# Mutating a minibinder against bacterial ribosomal protein uS8

The target is the bacterial small ribosomal subunit protein uS8.

Target sequence: MSMQDPLADMLTRIRNAQMAEHASVEMPSSKVKAAVAKVLKEEGYITDARVEGEIQKTLIIDLKYYEGKPVIENLKRSSRPGLRTYAGKEGLPKVKGGLGIAIVSTNKGVMTDRAARAAGVGGEILCTVF

Starting binder: DEEDEIIDYMFDQMGEYAYYLRKKGKLSIRLRNLFFKFYDYKENGGEFDDALDVYIEFMKELKKLQ

Predicted structure:
């Protein structure tokens, strides 16, 4: 796991924890990871996300399952340090016809493609979820 | 053409229902699979009647939640 892309590491940890049917997953916290987790919670993909610790902060994500399966079916890293992906408000993707989301870093914060479109902004496509 | 417009309308409608239900924790595996089946027909150029059958089944399943 490369720490050159901490967000890719986050998505991999979530994916692995779901495969193992764990109730939660932990990782070193960062502002971007916490912002992404907040969107995942607001979108109903995870039960909760919290940051613990004072000096070395840990992000703890409570995973969500429904009908015996993980609520998150797919997590895909879009923008990477070596190949950034941007879109204007008109080019924001619809993930699985709108069922899923793209998580977008904008000048107004980290938000979904739906929220970015409504706010009239574009940004960097961090990842997609469905 | 008219069939493509109807397909787009049905897909947009299904997508809004599926999104709402997913956010509320009420999107059943059955409804989700039906939506993905319609999505696959739309993306791969499936037969109109097959897509219509999926749409009808989706709406039937949706009514069970009301």
């Amino acid at each position: 796991m490369s720490m050159q892309d901490p967000l890719a590491d986050m998505l991999t940890r979530i994916r692995n924890a779901q495969m193992a049917e764990h109730a939660s997953v932990e990782m070193p916290s960062s502002k971007v990871k916490a912002a992404v987790a907040k969107v995942l919670k607001e979108e109903g993909y995870i039960t909760d996300a919290r940051v613990e610790g004072e000096i070395q902060k840990t992000l703890i994500i409570d995973l969500k399952y429904y009908e015996g399966k993980p609520v998150i079916e797919n997590l895909k890293r879009s923008s990477r340090p070596g190949l950034r992906t941007y879109a204007g408000k008109e080019g924001l993707p619809k993930v699985k016809g709108g069922l899923g989301i793209a998580i977008v870093s904008t000048n107004k914060g980290v938000m979904t493609d739906r929220a970015a479109r409504a706010a009239g902004v574009g940004g960097e496509i961090l990842c997609t979820v469905f | 053409d008219e069939e493509d417009e109807i397909i787009d309308y049905m897909f947009d409608q299904m997508g809004e229902y599926a999104y709402y239900l997913r956010k509320k924790g009420k999107l059943s595996i059955r409804l989700r699979n039906l939506f993905f089946k319609f999505y696959d027909y739309k993306e791969n150029g499936g037969e109109f009647d097959d897509a219509l059958d999926v749409y009808i089944e989706f709406m039937k399943e949706l009514k069970k939640l009301q």

All structures and outcomes here are computed, so each verdict reflects a predicted interface rather than a lab measurement.

## 1. A18Y

A18Y scores far below the starting design. Ala18, in the binder's first helix, only grazes target Leu99, and with tyrosine there the binder cannot be placed reliably. An aromatic ring probably needs more room than this spot offers.

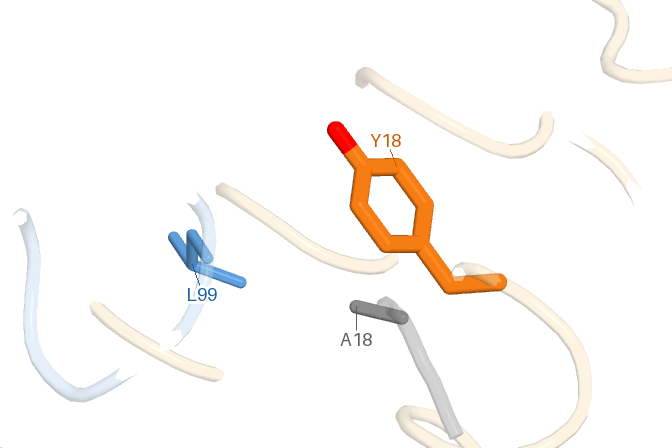
A18Y beside target Leu99, with the old side chain in gray, the new one in orange and the target in blue. Only one of the repeated predictions is pictured each time, with dashes for its possible hydrogen bonds; only those that persist from model to model count as bonds in the text.

## 2. R22I

R22I ranks far worse than the start. From the first helix, binder Arg22 forms a salt bridge with target Glu43, hydrogen bonds to Tyr45 and the backbones of Glu43 and Leu99, and rests against Tyr45 and Leu99. Isoleucine's side chain can supply none of those polar interactions, which likely explains why no dependable complex emerges.

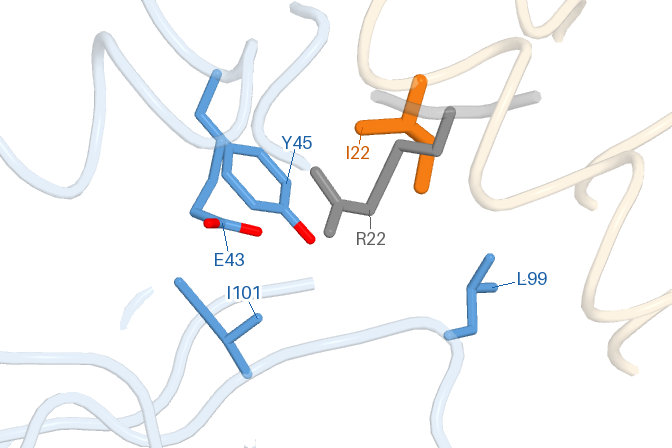
R22I with target Glu43, Tyr45, Leu99 and Ile101.

## 3. A18N+R32Q

The pair A18N+R32Q scores far below the start, with no trustworthy binding mode. Asparagine puts a polar group beside target Leu99, while glutamine removes the charge that binder Arg32, in the second helix, uses to pair with target Glu73. Either mutation could be responsible.

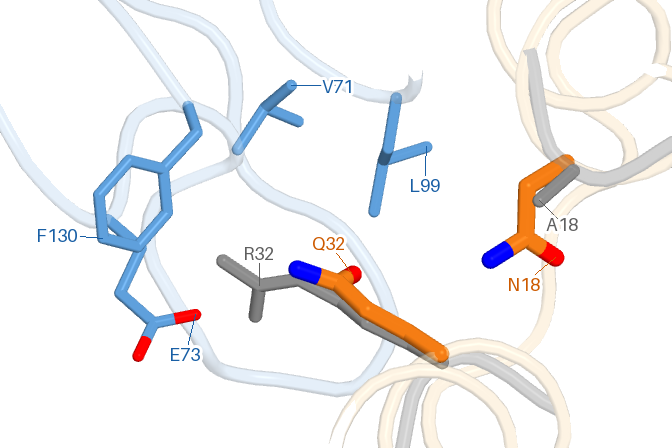
A18N+R32Q overlaid on the earlier pose, near target Val71, Glu73, Leu99 and Phe130.

## 4. G15V

G15V is expected to be a far stronger binder than the start, and it becomes the current lead. Gly15 in the binder's first helix has no consistent target contact, whereas valine nestles against target Gly97 and Gly98. Those glycines leave the loop backbone accessible, and a compact hydrophobic group plausibly fills the space above it. Replacing glycine may also steady the helix.

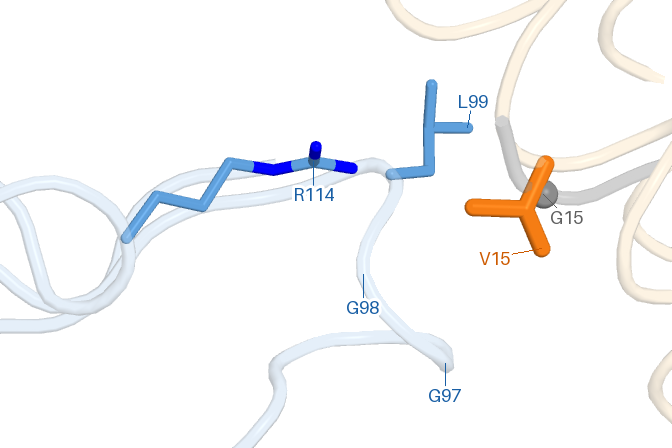
G15V with target Gly97, Gly98, Leu99 and Arg114.

## 5. F36Y

Adding F36Y gives a candidate that scores above the current lead and replaces it. Phe36, in the binder's second helix, lies against target Lys96, Leu99 and Phe130. Tyrosine gives up Leu99 but now touches target Glu73 and hydrogen bonds to it. The likely benefit is a hydroxyl that reaches a carboxylate while the ring keeps much of its packing.

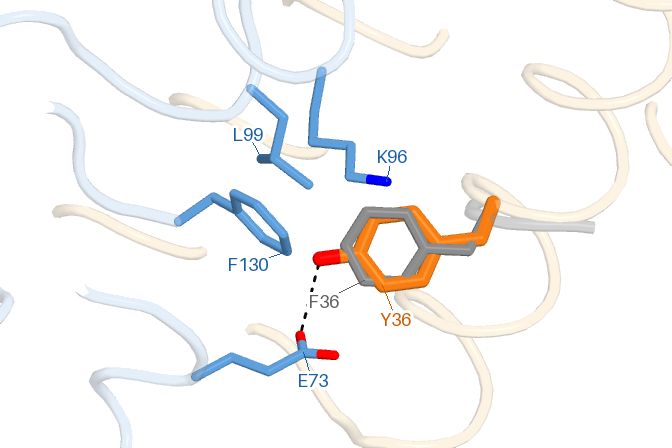
F36Y among target Glu73, Lys96, Leu99 and Phe130.

## 6. I29F

I29F ranks about level with the current lead and is not kept. At the start of the binder's second helix, either residue leans on target Glu67 and Lys69 and hydrogen bonds to Glu67 through its own backbone, which may explain the tolerance. Binder Tyr36 loses contact with target Phe130 at no evident net cost.

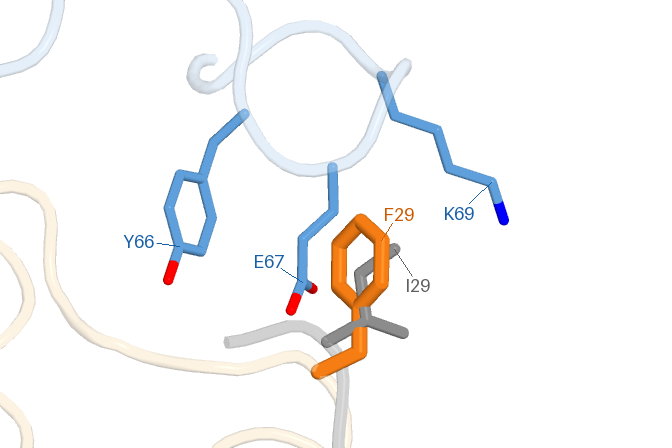
I29F next to target Tyr66, Glu67 and Lys69.

## 7. R32N

With R32N, the design ranks worse than the current lead. The salt bridge from binder Arg32 to target Glu73 becomes a hydrogen bond from asparagine. A short, neutral amide seems to be an incomplete substitute for a positive charge facing this acid.

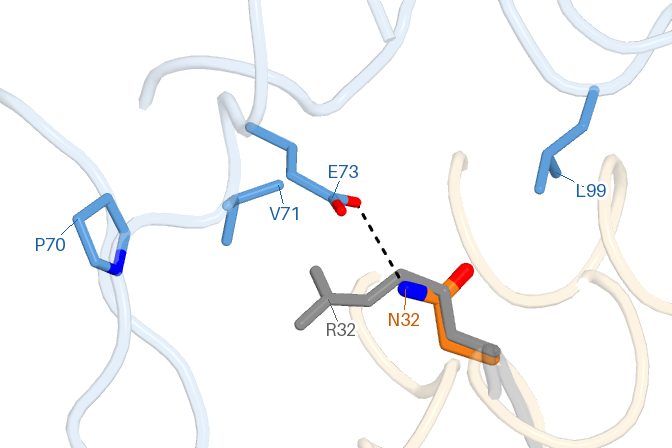
R32N with target Pro70, Val71, Glu73 and Leu99.

## 8. A18M+R22P

A18M+R22P scores far below the current lead, and its position on the target is uncertain. Proline removes binder Arg22's bonds to target Glu43, Tyr45 and Leu99 and tends to disrupt helices. Methionine may also crowd Leu99, but the effects cannot be separated.

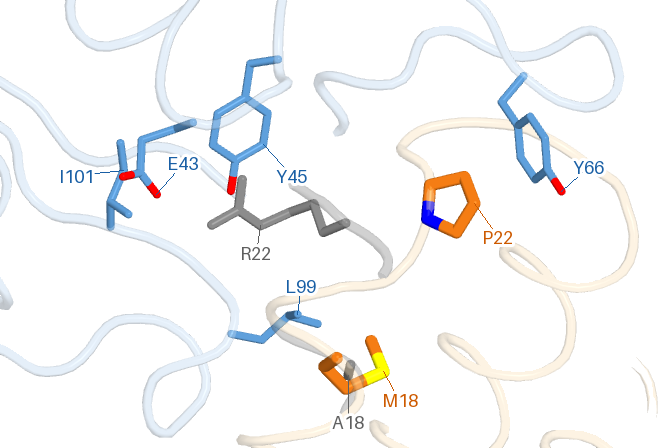
A18M+R22P superimposed on the earlier pose, with target Glu43, Tyr45, Tyr66, Leu99 and Ile101.

## 9. R22Y+K23Q

The candidate carrying R22Y+K23Q ranks far worse than the current lead and yields no reliable complex. Binder Arg22 and Lys23 both sit by target Glu43, and both lose their positive charge. Given R22I, losing arginine could be enough, so this says little about glutamine at position 23.

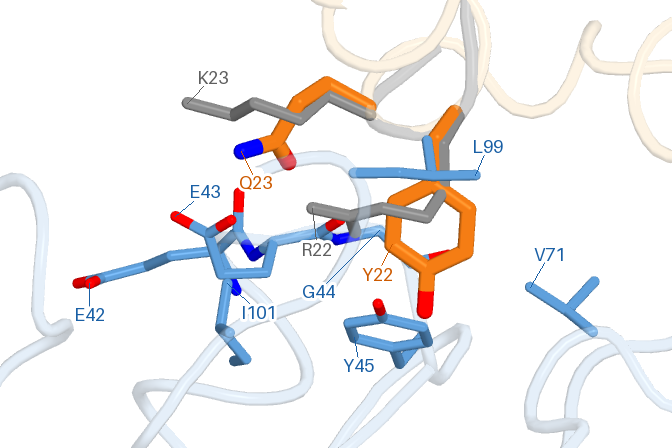
R22Y+K23Q placed on the earlier pose, with target residues including Glu42, Glu43, Tyr45 and Leu99.

## 10. F11D+G25E

F11D+G25E is predicted to be a far weaker binder than the current lead. In the binder's loop, Gly25 only brushes target Lys64 and Tyr66, while glutamate gains packing and a salt bridge with Lys64 and bonds to Tyr66 through its own backbone. In the first helix, however, aspartate loses the contact that binder Phe11 makes with target Gly97. That loss may outweigh the gains, or the loop may need glycine's flexibility.

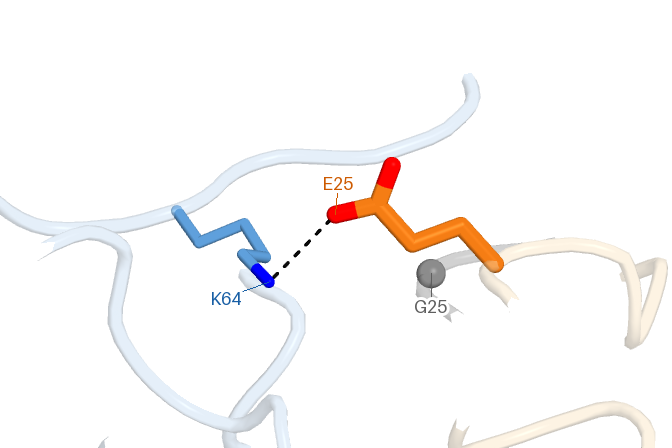
G25E beside target Lys64.

## 11. F11H+S28T

F11H+S28T ranks better and takes over as the current lead. Histidine stays against target Gly97, as phenylalanine does, and adds a hydrogen bond to its backbone. In the binder's loop, threonine settles against target Tyr66, which serine only skims.

Elsewhere, binder Val15, Ala18 and Tyr19 gain packing with target Leu99, while binder Arg22 loses it and binder Tyr36 parts from target Phe130. A ring that can hydrogen bond plausibly suits exposed backbone, but neither mutation is tested alone, so the credit belongs to the pair.

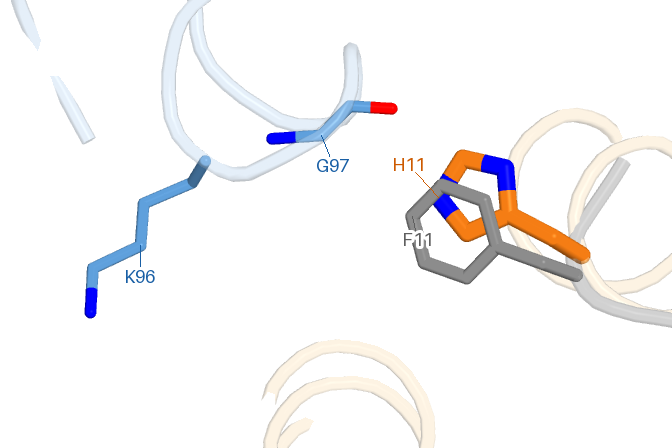
F11H with target Lys96 and Gly97.

## 12. Y19F

Y19F scores far below the current lead. Tyr19, in the binder's first helix, hydrogen bonds to target Glu43 and lies against Leu99, Ile101 and Arg114. Phenylalanine loses that bond and trades Ile101 for Gly98. Binder His11 also loses its packing with target Gly97, as do binder Val15 and Ala18 with target Leu99, suggesting that the hydroxyl helps seat the whole helix.

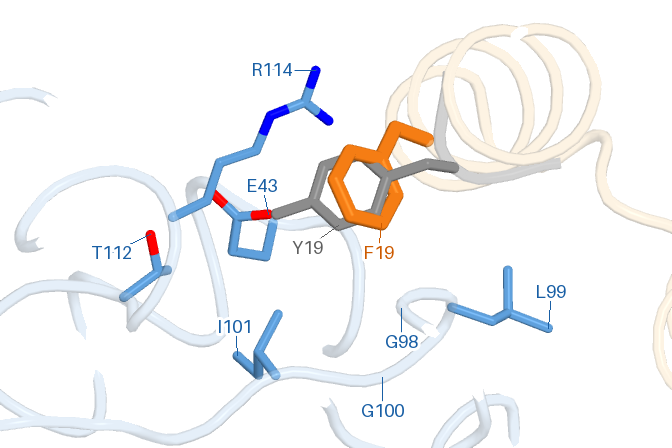
Y19F amid target residues including Glu43, Gly98, Leu99, Ile101 and Arg114.

## 13. F35W

F35W gives what is expected to be a far weaker binder than the current lead. Phe35, in the binder's second helix, covers target Gly97 and Leu99, and tryptophan reaches Lys96 as well. But binder His11 loses its hydrogen bond to Gly97, and binder Ala18 its packing with Leu99. The bigger ring may push the first helix out of position.

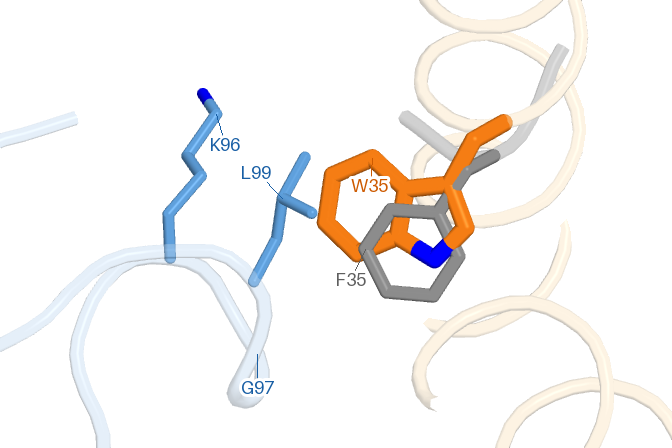
F35W against target Lys96, Gly97 and Leu99.

## 14. K23R

K23R leaves the ranking essentially unchanged, so the current lead stands. Near the end of the binder's first helix, arginine keeps lysine's packing and salt bridge with target Glu43 and adds a hydrogen bond to the backbone of target Glu42. Meanwhile, binder Ile29 loses its backbone bond to target Glu67, possibly offsetting the gain.

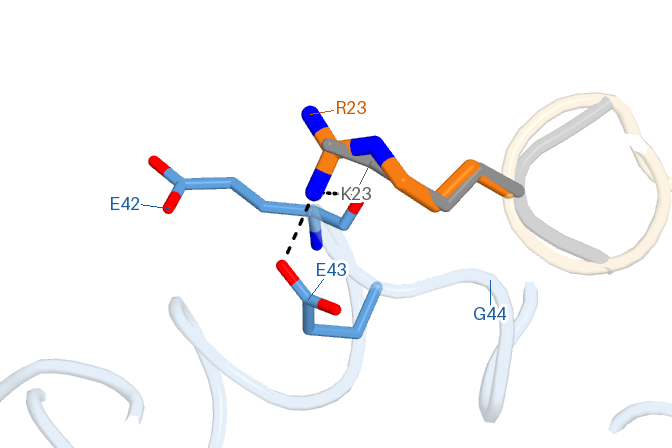
K23R near target Glu42, Glu43 and Gly44.

## 15. M14I+Y39W

M14I+Y39W scores on a par with the current lead and is not carried forward. Neither methionine nor isoleucine at position 14, in the binder's first helix, touches the target consistently. In the second helix, tryptophan rests on target Lys96 and Gly97 just as binder Tyr39 does, finding no new partner.

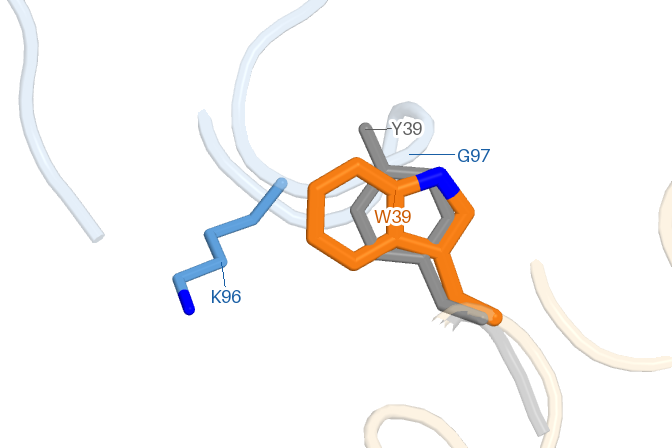
Y39W, from the paired mutations, with target Lys96 and Gly97.

## 16. R22E

R22E ranks far worse than the current lead, with no credible docked arrangement. The mutation removes binder Arg22's hydrogen bond network and puts a negative charge by target Glu43. Repulsion may contribute, although uncharged isoleucine also fares badly, so losing arginine's interactions is the likely common cause.

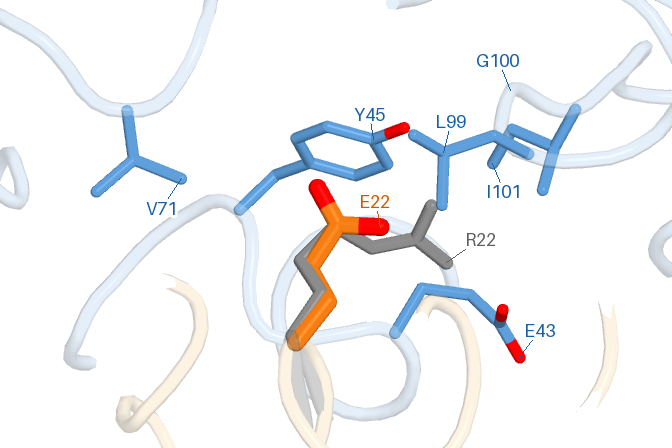
R22E mapped onto the earlier pose, with target residues including Glu43, Tyr45 and Leu99.

## 17. Y39W

Y39W alone scores about the same as the current lead, which keeps its tyrosine. Either ring sits against target Lys96 and Gly97. This suggests that M14I is also close to neutral in candidate 15, with no hidden cancellation between the mutations.

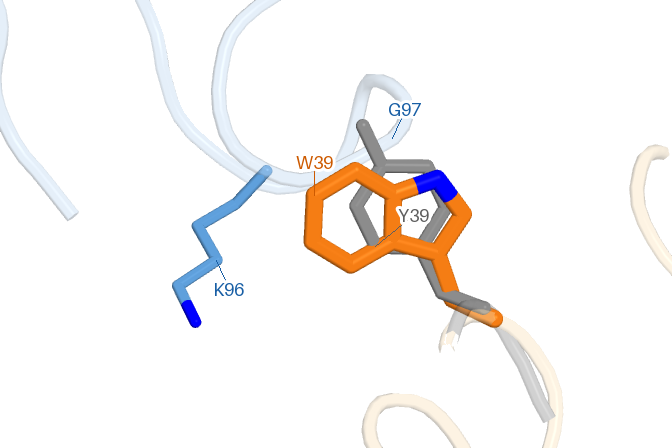
Y39W alone, beside target Lys96 and Gly97.

## What this target wants from a binder

The best design carries F11H+G15V+S28T+F36Y. It ranks far better than the start, and its interface is predicted with confidence.

Final sequence: DEEDEIIDYMHDQMVEYAYYLRKKGKLTIRLRNLFYKFYDYKENGGEFDDALDVYIEFMKELKKLQ

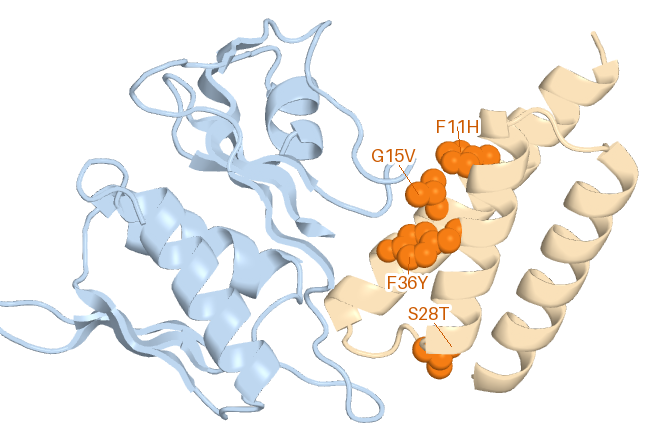
The final complex, with the target in pale blue, the binder in pale orange and side chains that differ from the start as orange spheres.

The predictions favor a polar anchor around target Glu43. On the binder, that means arginine at 22, tyrosine with its hydroxyl at 19, and either lysine or arginine at 23. Target Glu73 is best served by binder Arg32 and Tyr36. Binder Glu16 pairs with target Arg114, although no candidate tests its importance.

Along the target loop from Lys96 to Leu99, the predictions favor a close fit: valine at binder position 15, a small alanine at 18 and phenylalanine at 35. Histidine at 11, facing that loop, and threonine at 28, facing target Tyr66, are favored as a pair. Binder positions 14, 29 and 39 tolerate the hydrophobic or aromatic swaps tried.

The computed results argue against replacing binder Arg22, removing Tyr19's hydroxyl, neutralizing Arg32, putting larger side chains at 18 or 35, and combining acids at 11 and 25. As F35W and F11D+G25E show, a mutated residue can gain contacts while the design scores far lower, so check what the rest of the interface gives up.